The target is peptide deformylase from Candidatus Buchananbacteria, or possibly one domain of it. The enzyme removes the formyl group from newly made proteins.

Target sequence: MVTALPLKIHPDPILHQTSRPLTAAEVTSPTIARLILDIEKTMKEHQGIGLAAVQVGQLVRLVLIATKDGSLALLNPAITSYSWKKETGEEGCLSIPNTYAQVKRSVRIKVKALDAKGKPLRFSAEGLFARVIQHEVDHTNGILITDRSKAVTTADQPANGRKR

The binder is a nanobody, numbered sequentially along its chain, with this starting sequence: QVQLQESGGGLVQAGGSLRLSCAASGSISRIAVMGWYRQAPGKEREFVAGIFSGGFTYYADSVKGRFTISRDNDTVYLQMNSLKPEDTAVYYCAAARRAWALLSNNYDYWGQGTQVTVSS

Structure prediction before any mutation:
């Protein structure tokens, strides 16, 4: 029924492609409703805090964000405002294992999207929530953290997870 | 810096329950991720449960439905129900400021561990 999907891993060229907007018919379709559930399962199984549909091979503008209230699906997301104040922080990516980058992001953004039921969403995000949304929207434009940062670190073996 | 202090471990019969607590102190306002890991003798440390941004939770398949992670301010809890002998391990609390730390098991801070022993 609900199943985790295979992740697309860099340097798979799909990760650099621009995702297309979902049509109105697709937004309310059982196919997209299933895809949202499958992406959520995939994100949870890989301990992710966000995941874009392209990362599971689907070139549509759909992202999921982990929040305190559960997963938030953003369909056809657009960032309509970026604060001038920015902050650099470490980001990782499920599609680039063991790799982390120092990425500069706006500290506050305004977002327009549709929710999982096709209803309009408009909200402001700040801090970590804003960072994760900017990260996932980048995926819909074929942009990876390695495209945004010169400061890239490759972590050691996963089996050696204790570092401090 | 952040210090983590576990408590609540002990000996319990199979089918029983325990609640682990992990108190974080220090510069905790920027902690994005907290989690529980366990290590049985002769085995590698494994992920048990994690909590992101005070609310979104993650579980290893082996504990899903039996364990519940939660966070109240600077304390994270692991409620462990329906315990099995296979759950016997030292349980470690971990925390990170780096939001993506869950991906690599590469947390910035670790506790000393608390023993959980489940007898049959």
């Amino acid at each position: 029924m609900v199943t985790a999907l295979p992740l697309k891993i860099h340097p798979d060229p799909i990760l650099h492609q621009t995702s297309r907007p979902l049509t109105a018919a697709e937004v309310t379709s059982p196919t997209i409703a299933r895809l949202i559930l499958d992406i959520e399962k995939t994100m949870k199984e890989h301990q992710g805090i966000g995941l874009a549909a392209v990362q599971v091979g689907q070139l549509v503008r759909l992202v999921l964000i982990a929040t305190k209230d559960g997963s938030l699906a953003l369909l056809n997301p657009a960032i309509t405002s970026y604060s001038w104040k920015k902050e650099t922080g470490e980001e990782g990516c499920l599609s680039i294992p063991n790799t982390y980058a120092q990425v500069k992001r706006s500290v506050r953004i305004k977002v327009k999207a549709l929710d999982a039921k096709g209803k309009p969403l408009r909200f402001s995000a700040e801090g970590l929530f804003a960072r994760v949304i900017q990260h996932e929207v980048d995926h819909t434009n074929g942009i990876l953290i390695t495209d945004r940062s010169k400061a890239v670190t490759t972590a050691d073996q996963p089996a050696n997870g204790r570092k401090r | 810096q952040v210090q983590l202090q576990e408590s609540g471990g002990g000996l319990v019969q199979a089918g029983g329950s325990l609640r682990l607590s992990c108190a974080a102190s220090g510069s905790i306002s920027r902690i994005a991720v907290m989690g529980w890991y366990r290590q049985a003798p002769g085995k590698e440390r494994e992920f048990v449960a994690g909590i992101f941004s005070g609310g979104f939770t993650y579980y290893a398949d082996s504990v899903k439905g039996r364990f519940t992670i939660s966070r109240d301010n600077d304390t994270v809890y692991l409620q462990m129900n329906s315990l099995k002998p296979e759950d016997t391990a030292v349980y470690y609390c971990a925390a990170a400021r780096r939001a993506w730390a869950l991906l690599s098991n590469n947390y910035d801070y670790w506790g000393q561990g608390t023993q959980v022993t489940v007898s049959s």

The target's site includes the stretch from K41 to I49, residues A66 to S71, the strands and loop from E90 to Y100, and a helix bearing L128, R131, V132 and H135. The nanobody initially engages it through the aromatic side chains of CDR2 and through CDR3, whose W100 lies against target I49, G92 and that helix. All structures are models, and all binding effects are predicted from them rather than measured. Each trial modifies the incumbent, the best design so far.

The A32I/S53A/L103F variant should bind far less tightly than the starting design. Binder A32 (CDR1) and S53 (CDR2) only graze target L128 and K68, whereas L103 (CDR3) rests on target G92, C93 and L94. Added bulk might crowd the interface, but the variant cannot be placed reliably enough to tell.

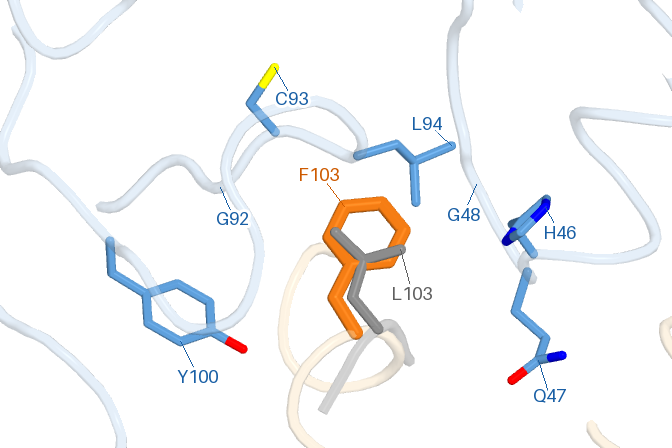
L103F near target G92, C93 and L94, with the old side chain gray, the new one orange and target residues blue. Each close-up shows one of several predicted models, with close polar atoms joined by dashes; only those that persist from model to model count as bonds in the text.

Our model estimates that F52W/Y107E sharply diminishes binding. Binder F52 sits on a hydrophobic patch of target I49, A66 and L128, while Y107 in CDR3 has no persistent contact. The larger indole may fit this patch poorly, although the new pose is uncertain.

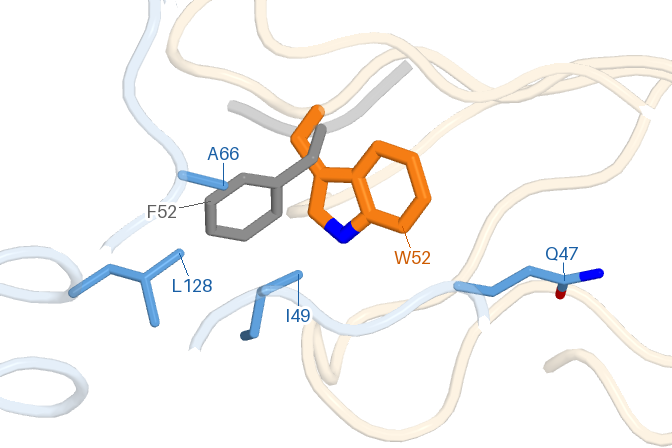
F52W, laid onto the earlier pose, with target I49, A66 and L128.

Against the incumbent, F52P/Y107F/D108N is predicted to lose heavily on affinity. Binder positions 107 and 108 have no stable target partners to give up. Proline removes the ring covering the hydrophobic patch and restricts the CDR2 backbone, either of which could explain why no dependable complex emerges.

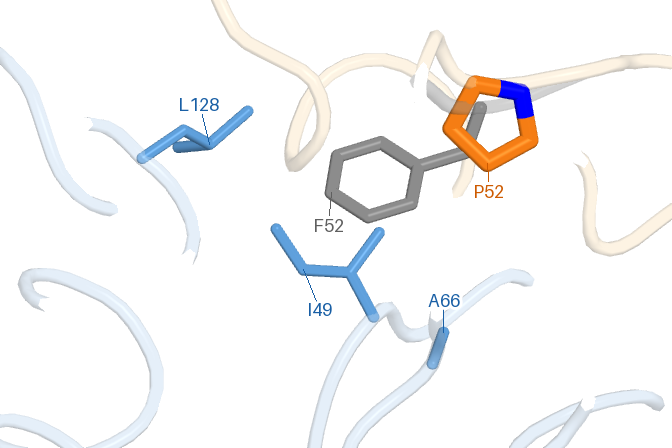
F52P, superposed on the earlier pose, beside target I49, A66 and L128.

As far as binding goes, F52L/L102G/Y107L is expected to be strongly detrimental. Leucine keeps position 52 hydrophobic but lacks a flat aromatic face, and glycine removes a CDR3 side chain that brushes target Q47. With the binding mode unresolved, neither change can be singled out.

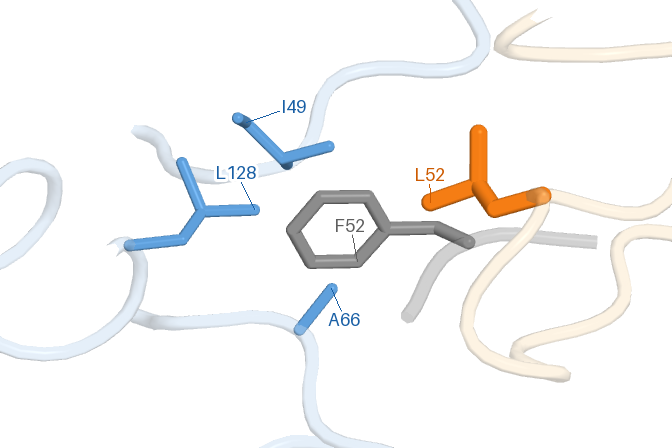
F52L with target I49, A66 and L128.

Computed scoring places R98K/Y107A/D108L far below the incumbent. Of these CDR3 residues, only R98 engages the target, through a salt bridge with E90. Lysine retains the charge but not the reach or forked hydrogen-bonding group of arginine, which may matter, though the variant's placement is unreliable.

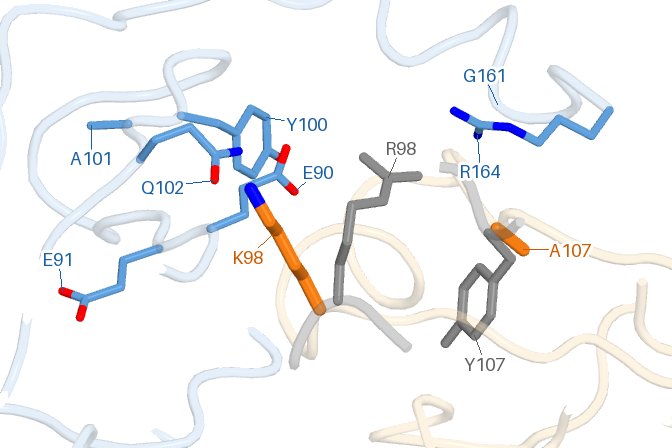
R98K/Y107A, laid onto the earlier pose, near target E90, E91 and Y100.

N106W/D108E is predicted to be highly unfavorable for binding. Neither original CDR3 residue holds a lasting contact, yet the variant finds no convincing orientation. The contacts do not explain this result.

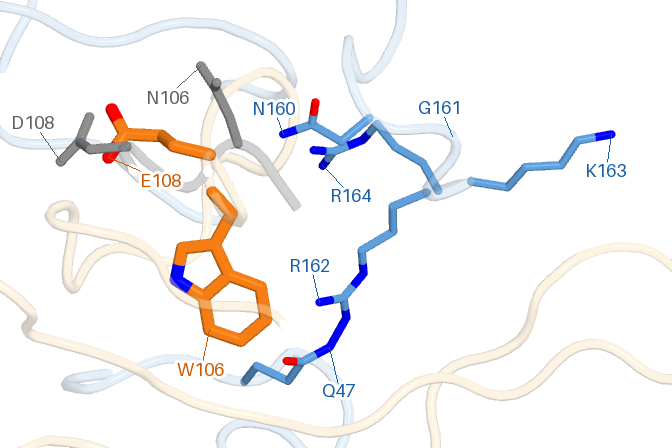
N106W/D108E with target Q47 and N160 to R164.

The L103I/N105T/Y107D variant should bind much more weakly than the incumbent. It puts a β-branched residue against target G92 to L94, replaces an asparagine that skims target Q47, P158 and G161, and adds a negative charge. CDR3 may change shape, but the modelled complex is too uncertain to show this. None of these variants is retained.

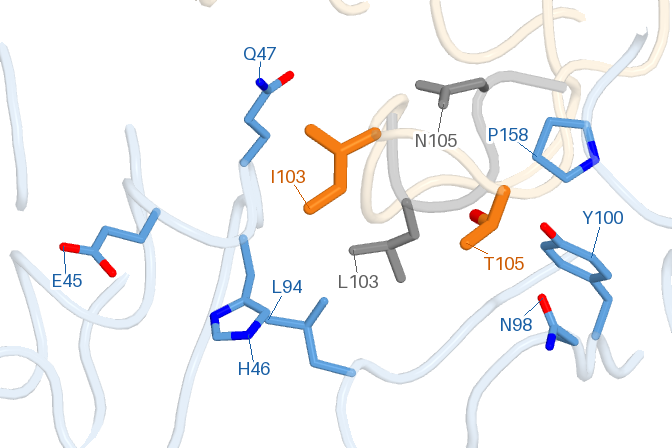
L103I/N105T near target Q47, L94 and P158.

Our model estimates that G54F/L103T boosts binding, and this variant becomes the incumbent. In CDR2, G54 has no regular partner, whereas F54 packs against target A66, T67 and L128. T103 gives up the leucine's contacts. The pose shifts: binder F52 leaves target A66 and L128, and binder A99 also leaves L128. Binder D61 gains a salt bridge with target K41, R98 meets target Y100, and W100 hydrogen-bonds to the backbone of target E90. Covering the hydrophobic patch with a new ring plausibly helps, although the two mutations are not separated.

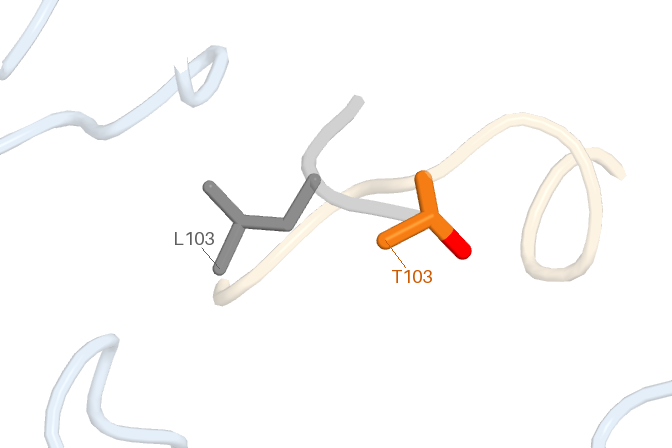
L103T, with the old binder laid onto the new pose and no target residue close enough to draw.

Against this incumbent, F54T/F56K loses substantially on predicted affinity. Besides the F54 contacts, it puts at stake those of binder F56 with target M43, K44, A66, T67 and G70. No trustworthy pose remains, perhaps because a small polar residue and a charged one cannot replace two nonpolar rings.

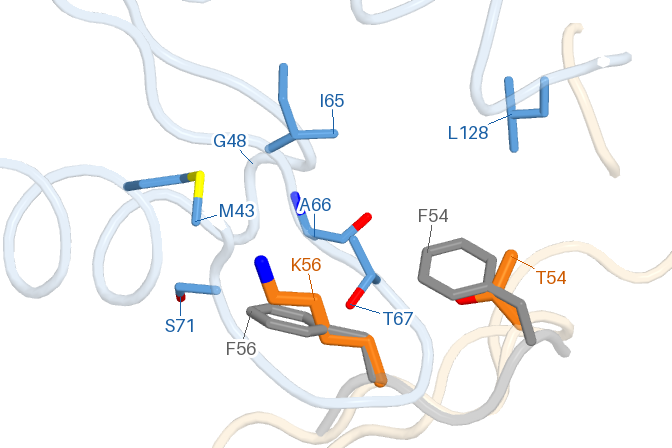
F54T/F56K, laid onto the earlier pose, with target M43, A66, T67 and L128.

For binding, F56E/L102F/Y107N is modelled as severely detrimental. In the incumbent, binder L102 packs against target Q47 and Y107 hydrogen-bonds to it. Both are altered while a carboxylate replaces the F56 ring. The resulting pose is doubtful, but burying a charge where that ring sat would probably be costly.

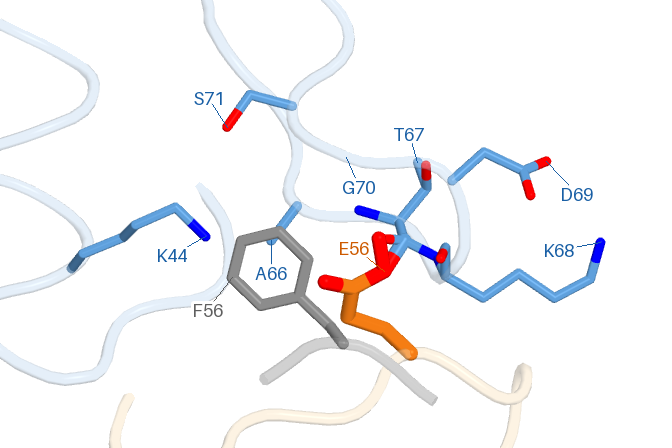
F56E with target K44 and A66 to S71.

Scoring of the modelled complex puts N106D/Y107T far beneath the incumbent. Binder D106 preserves the asparagine's hydrogen bond to target Y100. The short T107, however, loses the tyrosine's bond to target Q47, and binder W100 loses contact with target L128. The tyrosine's reach thus appears useful, although the new charge may also contribute.

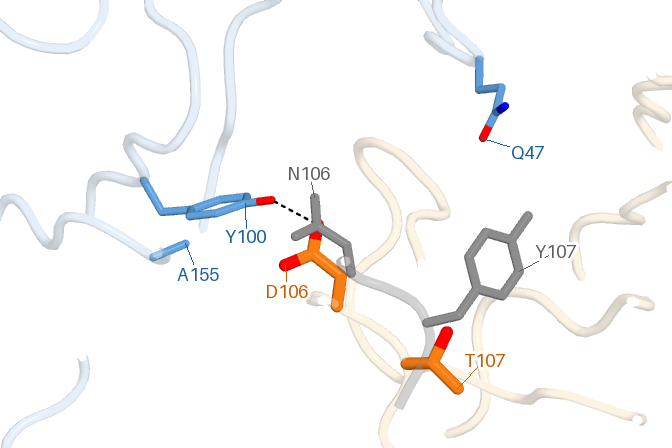
N106D/Y107T with target Q47, Y100 and A155.

F54G/Y58D is expected to be very unfavorable for binding. It removes the F54 ring along with Y58, a CDR2 residue that lies against target K44, Q47 and G48 and hydrogen-bonds to the G48 backbone. The variant has no well-defined pose, consistent with the loss of much nonpolar surface.

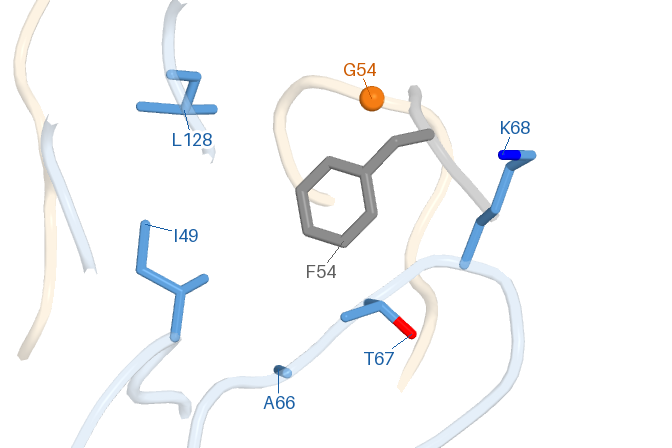
F54G with target I49, A66, T67 and L128.

The Y58L/S104G variant should bind more tightly than the incumbent, and both mutations are carried forward. L58 still packs against target K44 and Q47 but gives up G48 and its hydrogen bond, which therefore seems dispensable. Binder position 104 has no consistent contact before or after. Binder F54 gains target I49, while F56 loses target M43. A smaller hydrophobic residue may let CDR2 settle differently, or glycine may relax CDR3.

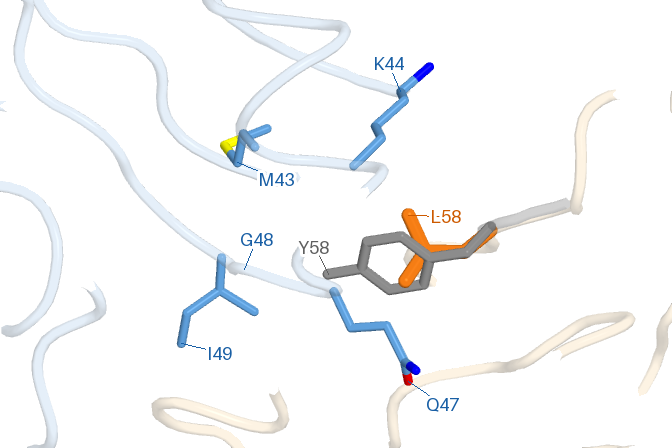
Y58L with target K44, Q47 and G48.

Our model estimates that V33L/T103S/N106R improves binding, making this the new incumbent. Binder N106 only grazes target N98 and Y100, whereas the longer R106 donates a hydrogen bond to the backbone of target Q47. L33 (CDR1) and S103 make slight new contacts, the former with target Q47 and the latter with target P97 and N98. As the pose shifts, binder F56 regains target M43, L102 meets target Y100, and A101 leaves target G92. The arginine's bond is a plausible contributor, but is not tested alone.

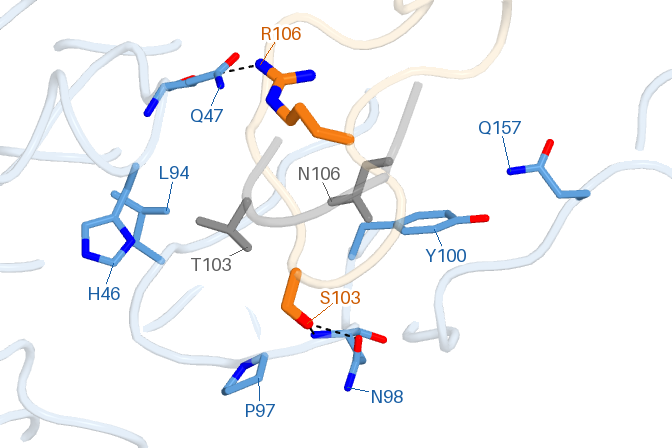
N106R/T103S with target Q47, P97, N98 and Y100.

Against the incumbent, L33V/F54Y is predicted to lose markedly on affinity. V33 drops the light contact with target Q47. Y54 keeps target A66, T67 and L128 and hydrogen-bonds to the A66 backbone, but loses I49. The binder moves, bringing its A99 onto target L128 and pulling its F56 off target M43 and K44. Binder W100 exchanges its backbone partner from target E90 to G92. Since earlier incumbents accommodate V33, the added hydroxyl is the likelier cause, perhaps gaining its bond at the expense of packing.

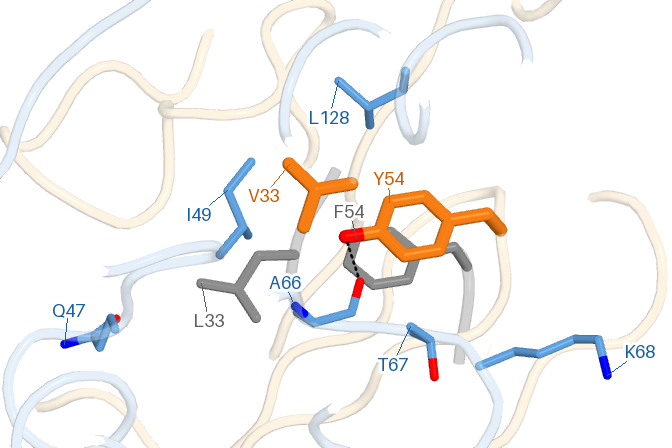
L33V/F54Y with target Q47, I49, A66 and L128.

As far as binding goes, F52M/D108K is computed to be strongly detrimental. Binder F52 now rests only on target I49, and D108 still lacks a stable partner. A flexible methionine may support the interface less well than a ring, or the charge reversal may disturb CDR3. The pose is too uncertain to distinguish these.

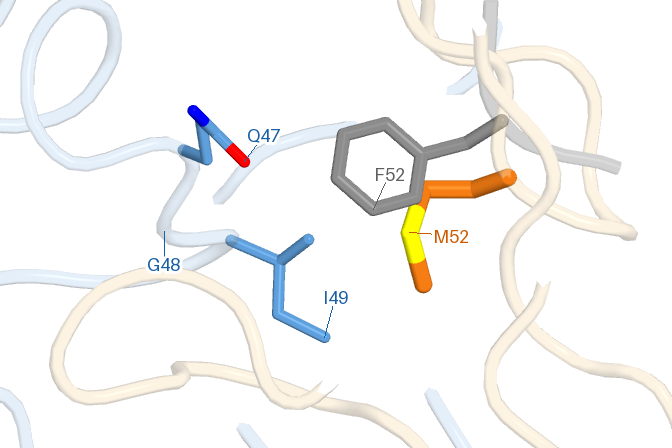
F52M with target Q47, G48 and I49.

The best design overall is V33L/G54F/Y58L/L103S/S104G/N106R, which has a confidently modelled interface and is predicted to bind far better than the start.

Final sequence: QVQLQESGGGLVQAGGSLRLSCAASGSISRIALMGWYRQAPGKEREFVAGIFSFGFTLYADSVKGRFTISRDNDTVYLQMNSLKPEDTAVYYCAAARRAWALSGNRYDYWGQGTQVTVSS

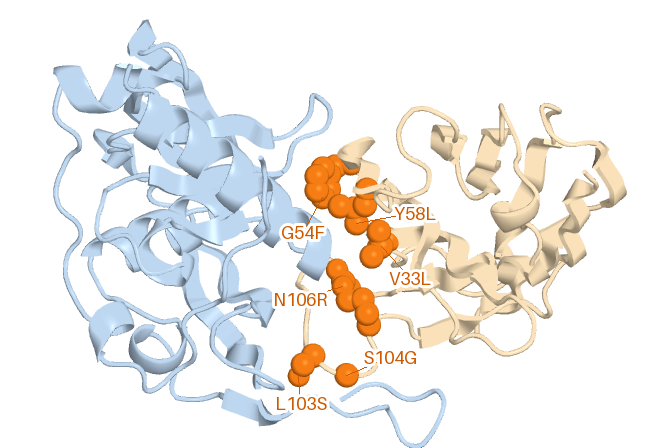
The final complex, with the target pale blue, the binder pale orange and side chains that differ from the start shown as orange spheres.

For this target, the predictions favor phenylalanines at binder positions 52, 54 and 56, covering target I49, A66, T67, L128 and the M43/K44 surface, with leucine sufficient at 58. Binder W100, never varied, fills the space by target I49, G92, R131, V132 and H135, while L102 lies against target T99 and Y100. Polar anchors complete the modelled interface: binder R98 pairs with target E90, and D61 with target K41, although D61 also lies near the like-charged target E45. Target Q47 is a hub, hydrogen-bonding with binder Y37, R106 and Y107 and packing against framework F47. Small residues suit binder positions 103 and 104.

The predictions argue against replacing F52, adding charge at 56 or 58, placing a hydroxyl-bearing residue at 54, or shortening Y107. Because every trial combines mutations, these preferences for individual positions remain inferences.